The target, a secretion system C-terminal sorting domain-containing protein from a Flavobacteriales bacterium (possibly a single domain of it): MIIQPTMLNTSSAIEIQIQENSGTMVIKYNPQTDRTIYDLCDLNGRVIQTGPIHQEETVLDISSLSARKYVMLIVDGDRVISQRVTLAA

The starting design, a 90-residue minibinder: SEELRRRFRRVLEALKNGSPDEDDGIAILIPLFMRERGIEEIEEDEEEWERKKEEFKRRLRELIEEIEEEGMTAEEAVDALEEILEEVFQ

Predicted complex (target, then binder):
């Protein structure tokens, strides 16, 4: 697995932790605006899951997702952060 | 909006520099466009969606090449990107 954070923003400490045995994903990101959202997207640009980011840790239920590659997109005002996420079987 | 245009500018600059690659660019730019236009409904036909995605990928590649070769301004590049998205996904 090659993790290559995108250089779309000025600086951001984003971390994604996957707990496949419990079907959860944790996004560690400190929002800078009160309107920050995440979009978990497939590689065709479809938004599979979306929700707000209100605090440093956001927990997602991913138990229904297929084992494949996704892109986590975080939109925080002008900041656009992306990271490829691979779910293993 | 001006915020969307700034986001597009940042993504185009990153794509020109080769990170992210165009596959990730598709996964970034399409959701940004759909959210701004209030398009919540996603087409259920996977083949139709894939055709639109491939068309957008092709045109995005052409735009990036034009930016690099022709000295297109950032504003012109964003205008072109918005037109491509509207034509492909309208």
């Amino acid at each position: 697995m090659i993790i290559q954070p995108t250089m779309l923003n000025t600086s951001s400490a984003i971390e994604i932790q996957i707990q496949e045995n419990s079907g959860t994903m944790v996004i560690k990101y400190n929002p800078q605006t009160d309107r920050t959202i995440y979009d978990l997207c497939d590689l065709n640009g479809r938004v599979i899951q979306t929700g707000p980011i209100h605090q440093e840790e956001t927990v997602l239920d991913i138990s229904s997702l297929s084992a494949r590659k996704y892109v986590m997109l975080i939109v925080d005002g002008d900041r656009v952060i992306s990271q490829r996420v691979t779910l293993a079987a | 909006s001006e915020e969307l245009r700034r986001r597009f500018r940042r993504v185009l600059e990153a794509l020109k520099n080769g990170s992210p690659d165009e596959d990730d660019g598709i996964a970034i730019l399409i959701p940004l466009f759909m959210r701004e236009r209030g398009i919540e409904e996603i087409e259920e036909d996977e083949e139709e969606w894939e055709r639109k995605k491939e068309e957008f990928k092709r045109r995005l590649r052409e735009l990036i090449e034009e930016i690099e070769e022709e000295g297109m301004t950032a504003e012109e590049a964003v205008d072109a990107l918005e037109e491509i998205l509207e034509e492909v996904f309208q």

At the site, the target's strands present a hydrophobic patch (C41, V71, L73, V75, V80) alongside polar D39, T50, S82 and R84. Target loops add R35, the stretch from D42 to R46, G77 and D78. The structures here are computed, so every effect on binding is a prediction, not a measurement. Each design alters the working design, meaning the best so far.

## Design 1

What does A14→W + W49→N do to the starting binder?

It is predicted to bind more weakly. In helix 3, W49 lies against target R46 and hydrogen-bonds to the backbone of target N44, while the smaller asparagine does neither. The new tryptophan in helix 1 only grazes target S82, probably too little to compensate.

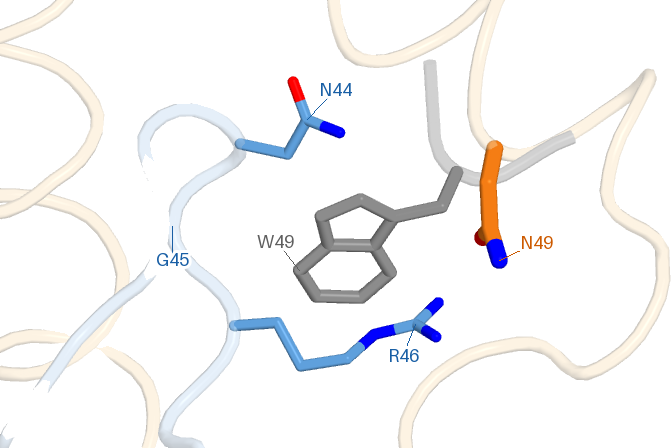
W49→N beside target N44, G45 and R46, with the old side chain gray, the new one orange and target residues blue. Each close-up shows one of several predicted models, with close polar atoms joined by dashes; some don't hold up in repeat predictions, and the text doesn't count them.

## Design 2

How does R10→L + I28→M fare?

The binder is far less likely to bind, by the model, which cannot place it reliably. R10 in helix 1 normally rests against target D78, and I28 in helix 2 against target L73 and S82. Losing either the charge or the branched shape could matter.

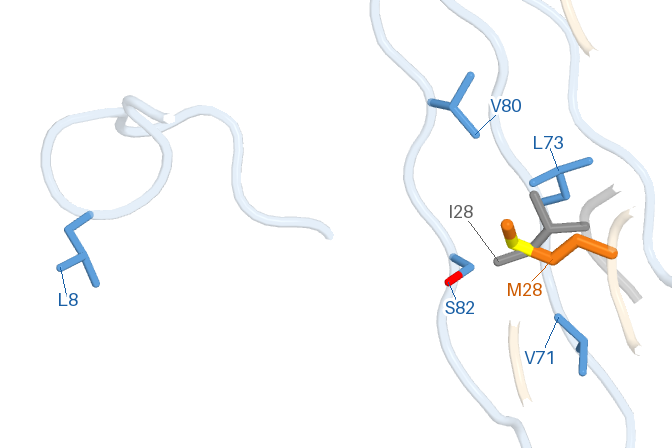
I28→M among target V71, L73, V80 and S82.

## Design 3

What follows from P31→Y + R35→H, both in helix 2?

Predicted affinity falls. Tyrosine retains proline's contacts, reaches target V75 and hydrogen-bonds to target D39. Histidine, however, gives up arginine's salt bridge to target D39, hydrogen bond to target T50 and contact with target I37. That loss may outweigh the added packing.

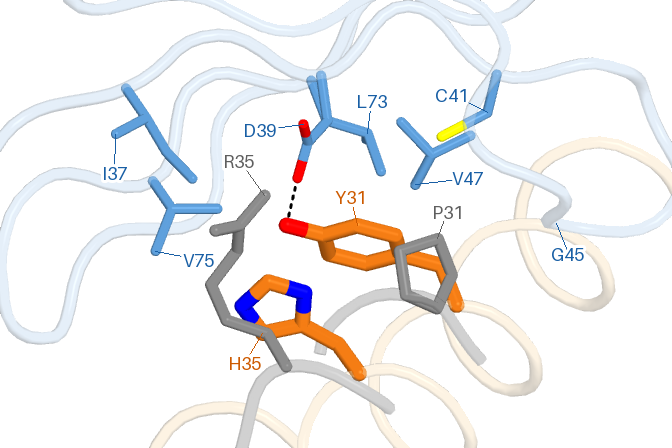
P31→Y + R35→H near target I37, D39, C41 and L73.

## Design 4

Does helix 1 tolerate E3→A + R6→F?

The pair is computed to be strongly unfavorable, and no dependable complex emerges. Binder E3 ordinarily forms a salt bridge with target R35, and binder R6 another with target D78. Nonpolar replacements can form neither, which suggests this edge of the site needs charged partners.

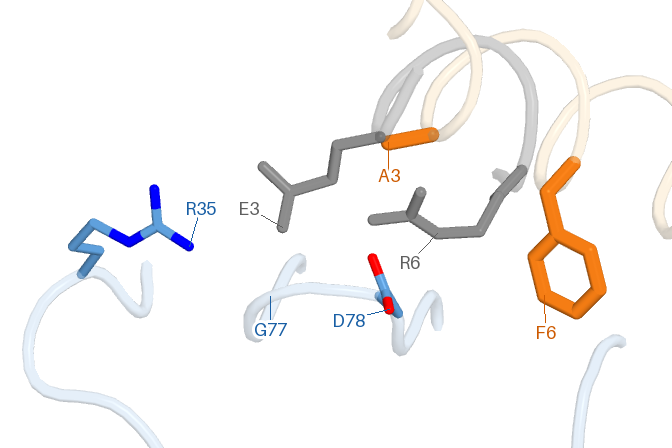
E3→A + R6→F beside target R35, G77 and D78.

## Design 5

What happens with L32→F + R35→W in helix 2?

This design ranks far worse, and its placement is uncertain. In the working design, L32 fits against target V75 and V80, while binder R35 pairs with target D39. The aromatic rings may crowd this surface, and tryptophan cannot supply the charge.

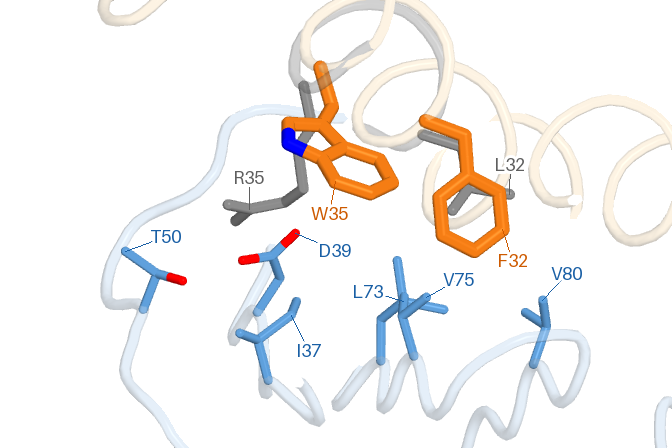
L32→F + R35→W, laid onto the earlier pose, near target D39, T50, V75 and V80.

## Design 6

What is the effect of R7→P + E46→D?

Predicted affinity falls sharply. Binder R7 stretches across target V75, D78 and V80 and hydrogen-bonds to the backbone of target G77. Proline keeps only the V80 contact and may also distort helix 1. Since D46 in helix 3 preserves the salt bridge to target R46, position 7 is the likelier cause.

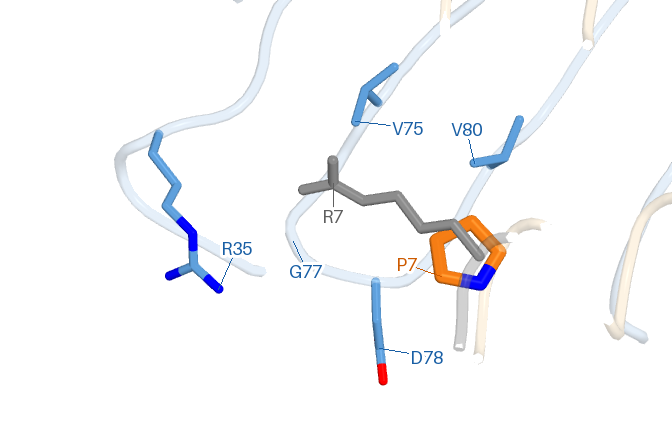
R7→P beside target V75, G77, D78 and V80.

## Design 7

How does helix 2 respond to D24→R + I28→K + L32→A?

By the model, binding becomes much less likely, with no trustworthy arrangement. Binder D24 had paired with target R84, which an arginine would tend to repel. Lysine brings charge to the spot facing target L73, and alanine shortens the side chain covering target V75 and V80. Any of these could contribute.

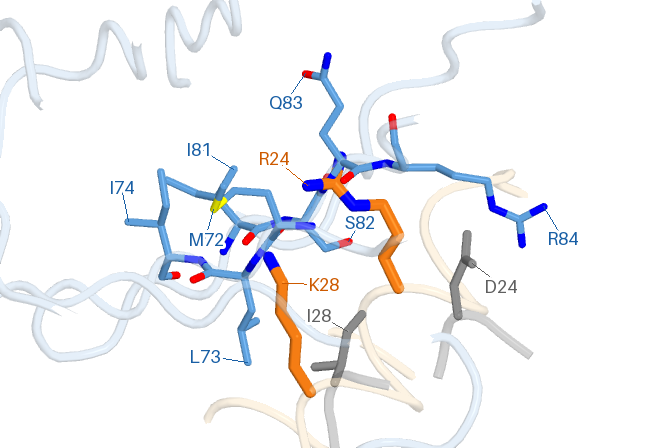
D24→R + I28→K, laid onto the earlier pose, near target L73, S82 and R84.

## Design 8

Where does L32→M + E50→F + K53→L rank?

It ranks far worse, without a reliable position on the target. Leucine cannot reproduce the hydrogen bond from K53 in helix 3 to target N44, which binder E50 also brushes. Two hydrophobic side chains may suit that polar residue poorly, though their effect is entangled with the change at position 32.

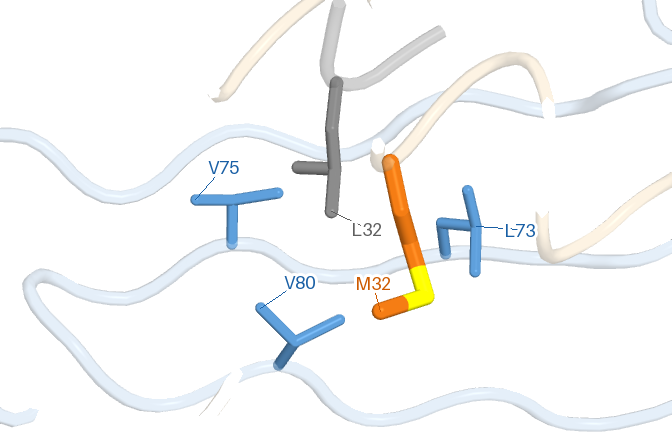
L32→M beside target L73, V75 and V80.

## Design 9

What comes of R7→G + I42→Q?

The binder is predicted to bind much more weakly. Glycine reduces R7's hold on target V75, G77, D78 and V80 to a faint touch on V80. Binder loop position 42 loses only a glancing contact with target R46. Together with design 6, this points to R7 as an anchor, although neither design isolates it.

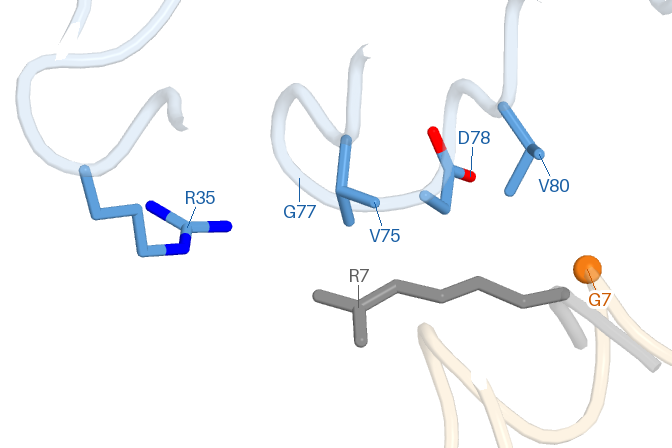
R7→G beside target V75, G77, D78 and V80.

## Design 10

Does P20→N + I26→K make a difference?

It is computed to be highly unfavorable, leaving the binder's placement unresolved. Loop residue P20 only skims target T6, and I26 in helix 2 skims target L43, N44 and G45. Such light contacts do not explain the result.

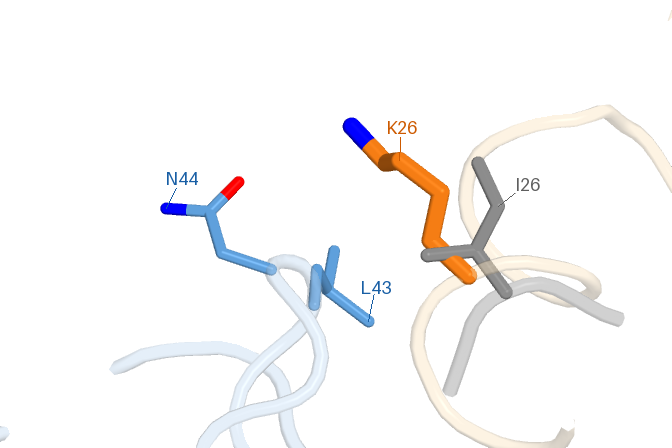
I26→K near target L43 and N44.

## Design 11

How does L32→M + I42→R compare with the working design?

Predicted affinity rises, and this becomes the working design, with both changes carried forward. Methionine covers target V75 and V80 just as leucine did. Arginine replaces a fleeting touch on target R46 with no lasting contact, so the interface offers no clear reason for the gain.

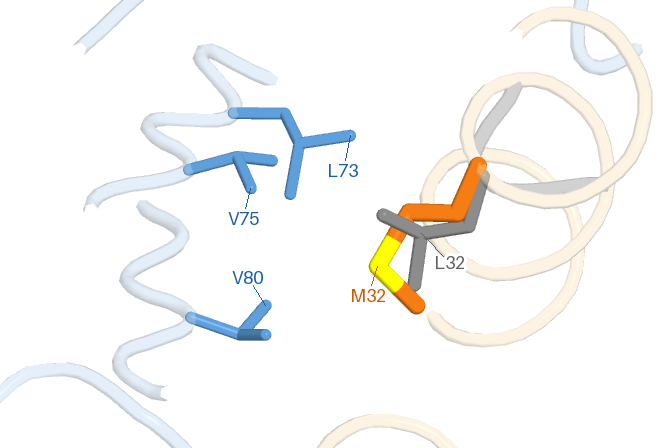
L32→M beside target L73, V75 and V80.

## Design 12

What does R10→Q + M32→L + E50→R bring?

It ranks about the same and is not kept. Binder Q10 turns a light touch into hydrogen bonds with the backbone of target D78 and V80, but R50 loses the hydrogen bond that E50 now makes to target N44. Leucine at 32 exchanges target V75 for L73. Gains and losses may cancel.

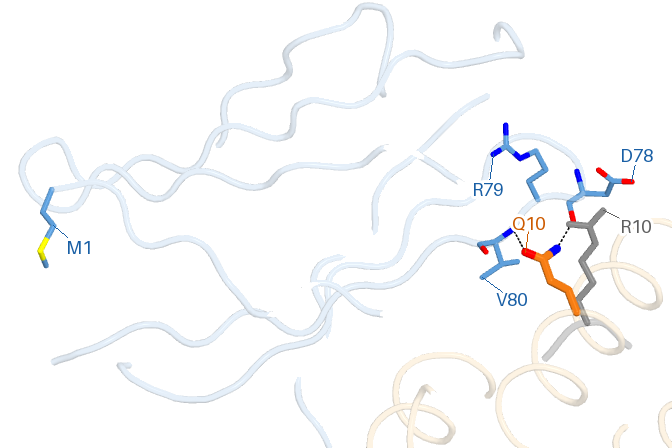
R10→Q near target D78, R79 and V80.

## Design 13

What results from P31→A + M32→L + W49→F?

The binder is predicted to bind more tightly, and all three changes enter the working design. Alanine keeps target G45 but releases target C41, V47 and L73. Leucine meets target L73 instead of methionine's V75 and V80. Phenylalanine rests on target N44, giving up tryptophan's hydrogen bond there and its contact with target R46.

Nearby, binder D24 adds packing against target R84, and binder A27 moves from target V71 to L43. Removing a proline may let helix 2 form more regularly, but no single change can be credited.

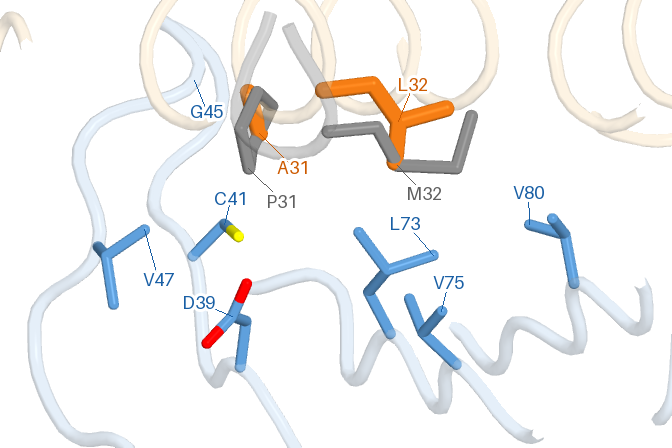
P31→A + M32→L near target C41, G45, L73 and V75.

## Design 14

How does the binder fare with R10→Q + L81→A?

Predicted affinity falls steeply. R10 in the working design hydrogen-bonds to the backbone of target D78, which glutamine here merely grazes. Binder V11 also loses target V80. Position 81 in helix 4 has no steady target contact before or after, so any effect from it is presumably indirect, perhaps through the binder's core.

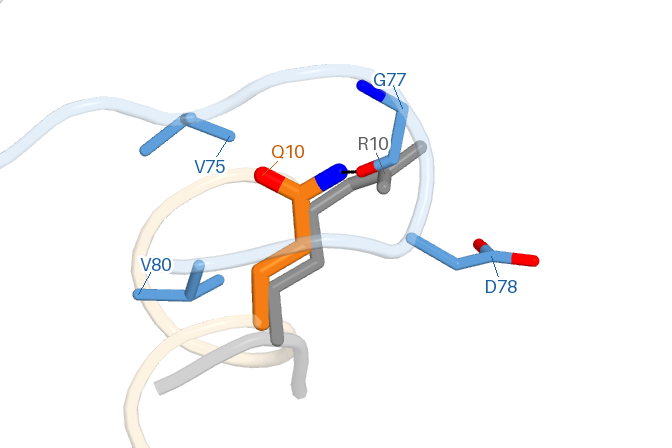
R10→Q near target D78 and V80, with the old binder laid onto the new pose.

## Design 15

What about P20→I + E44→I + D79→E?

The combination ranks far worse. Binder loop position 20 still skims target S82, loop position 44 loses a faint contact with target R46, and position 79 stays off the interface. Helix 1 loses packing against target D78 and V80, but the changed residues' own contacts do not reveal why.

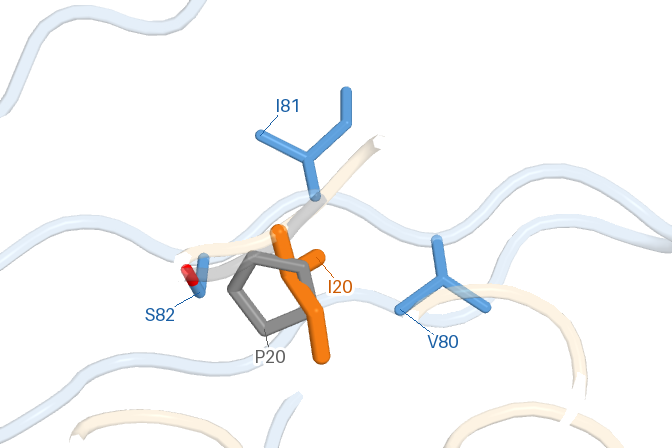
P20→I near target V80, I81 and S82, with the old binder laid onto the new pose.

## Design 16

Which way does S19→I + D24→I + E44→M move the prediction?

The binder is expected to bind far more weakly, and it shifts on the target. I24 still lies against target V71 and R84 but cannot form aspartate's salt bridge. I19 reaches target N9, and the M44 backbone hydrogen-bonds to target R46. These additions apparently fail to offset the lost charge pair and the displacement, in which binder R7 leaves target D78.

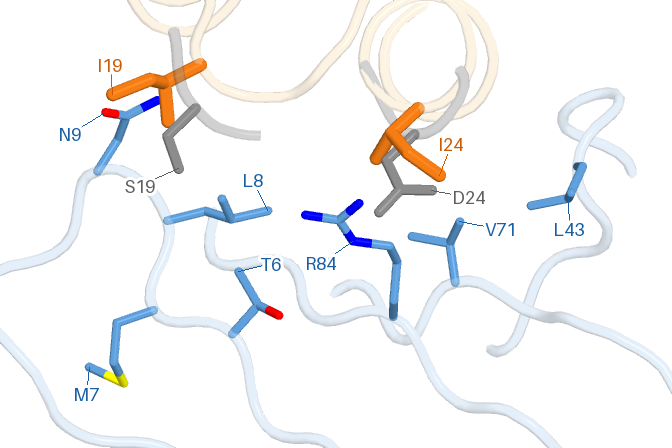
D24→I + S19→I near target N9, V71 and R84.

## Design 17

What does the model make of R6→Y + I28→W + R35→H?

The set is computed to be very unfavorable, and the binder sits differently. W28 spreads over target L73, V75 and V80 and hydrogen-bonds to target D39. Yet binder positions 3, 6 and 35 lose their salt bridges, and binder R7 swings over to target D39 and T50. The large ring may come at the expense of the original alignment of charges.

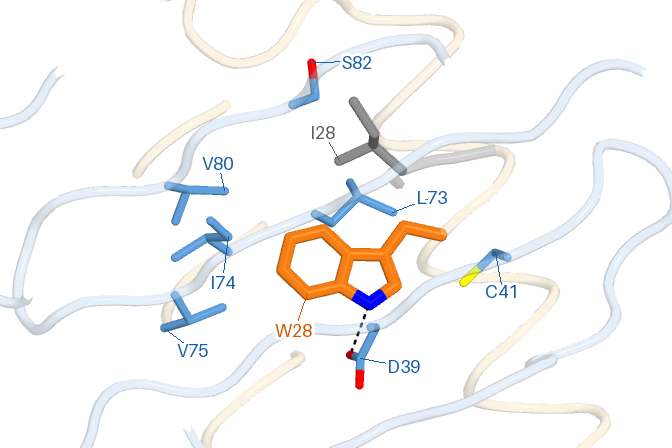
I28→W among target D39, L73, V75 and V80.

## Design 18

Where does R10→Q + S19→E leave the binder?

Predicted affinity is about unchanged, so the working design stands. Q10 hydrogen-bonds to the backbone of target V80 as well as D78, E19 brushes target T6 and L8, and binder V11 loses target V80. Glutamine at 10 appears in two neutral designs, which makes L81→A the stronger suspect in design 14.

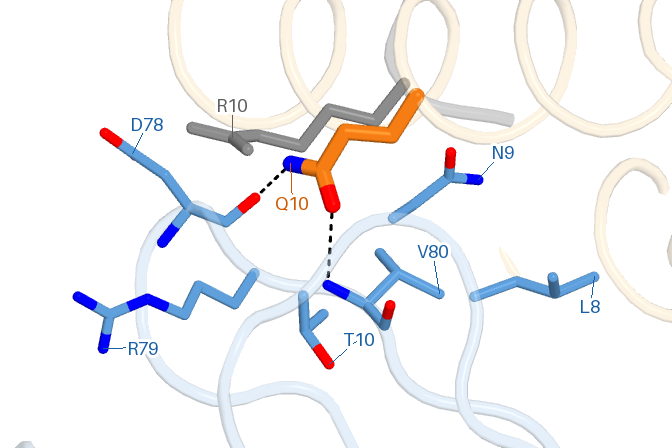
R10→Q near target D78, R79 and V80.

## What this target wants

The best overall is design 13, which ranks far better than the start and has a confidently modeled interface. Its net changes are P31→A + I42→R + W49→F: SEELRRRFRRVLEALKNGSPDEDDGIAILIALFMRERGIEEREEDEEEFERKKEEFKRRLRELIEEIEEEGMTAEEAVDALEEILEEVFQ

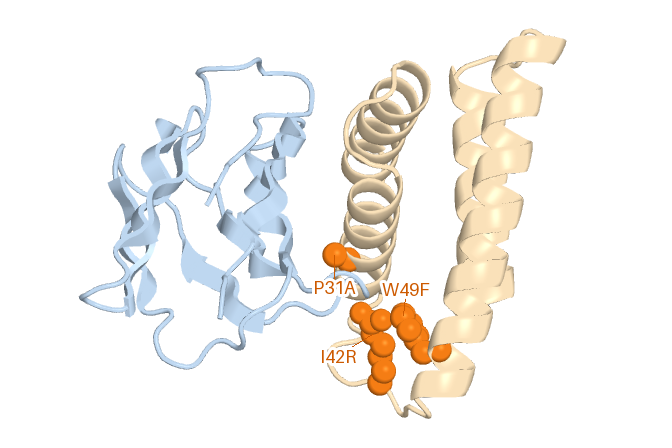
The final complex, with the target pale blue, the binder pale orange and side chains that differ from the start as orange spheres.

The predictions favor a compact hydrophobic center. Binder V11, I28 and L32 cover target V71, L73 and V80 with moderately sized aliphatic side chains, while binder A27, I30 and A31 lie against target L43 and G45.

Around that center, they favor matched charges: binder E3 with target R35, binder R6 with target D78, binder D21 and D24 with target R84, and binder R35 with target D39. Binder position 7 appears to need arginine's reach and hydrogen bonding, whereas position 10 seems to accept glutamine too. At the target's N44 loop, binder F49 supplies packing and K53 a hydrogen bond. In the final model, binder R42 also hydrogen-bonds to the backbone of target N44 and G45, despite lying close to the like charge of target R46.

The predictions argue against removing the salt bridges, putting glycine or proline at binder position 7, or placing aromatic or charged residues in the center at 28 and 32. Even positions with little target contact deserve caution. Because every design combines changes, each of these preferences remains an inference.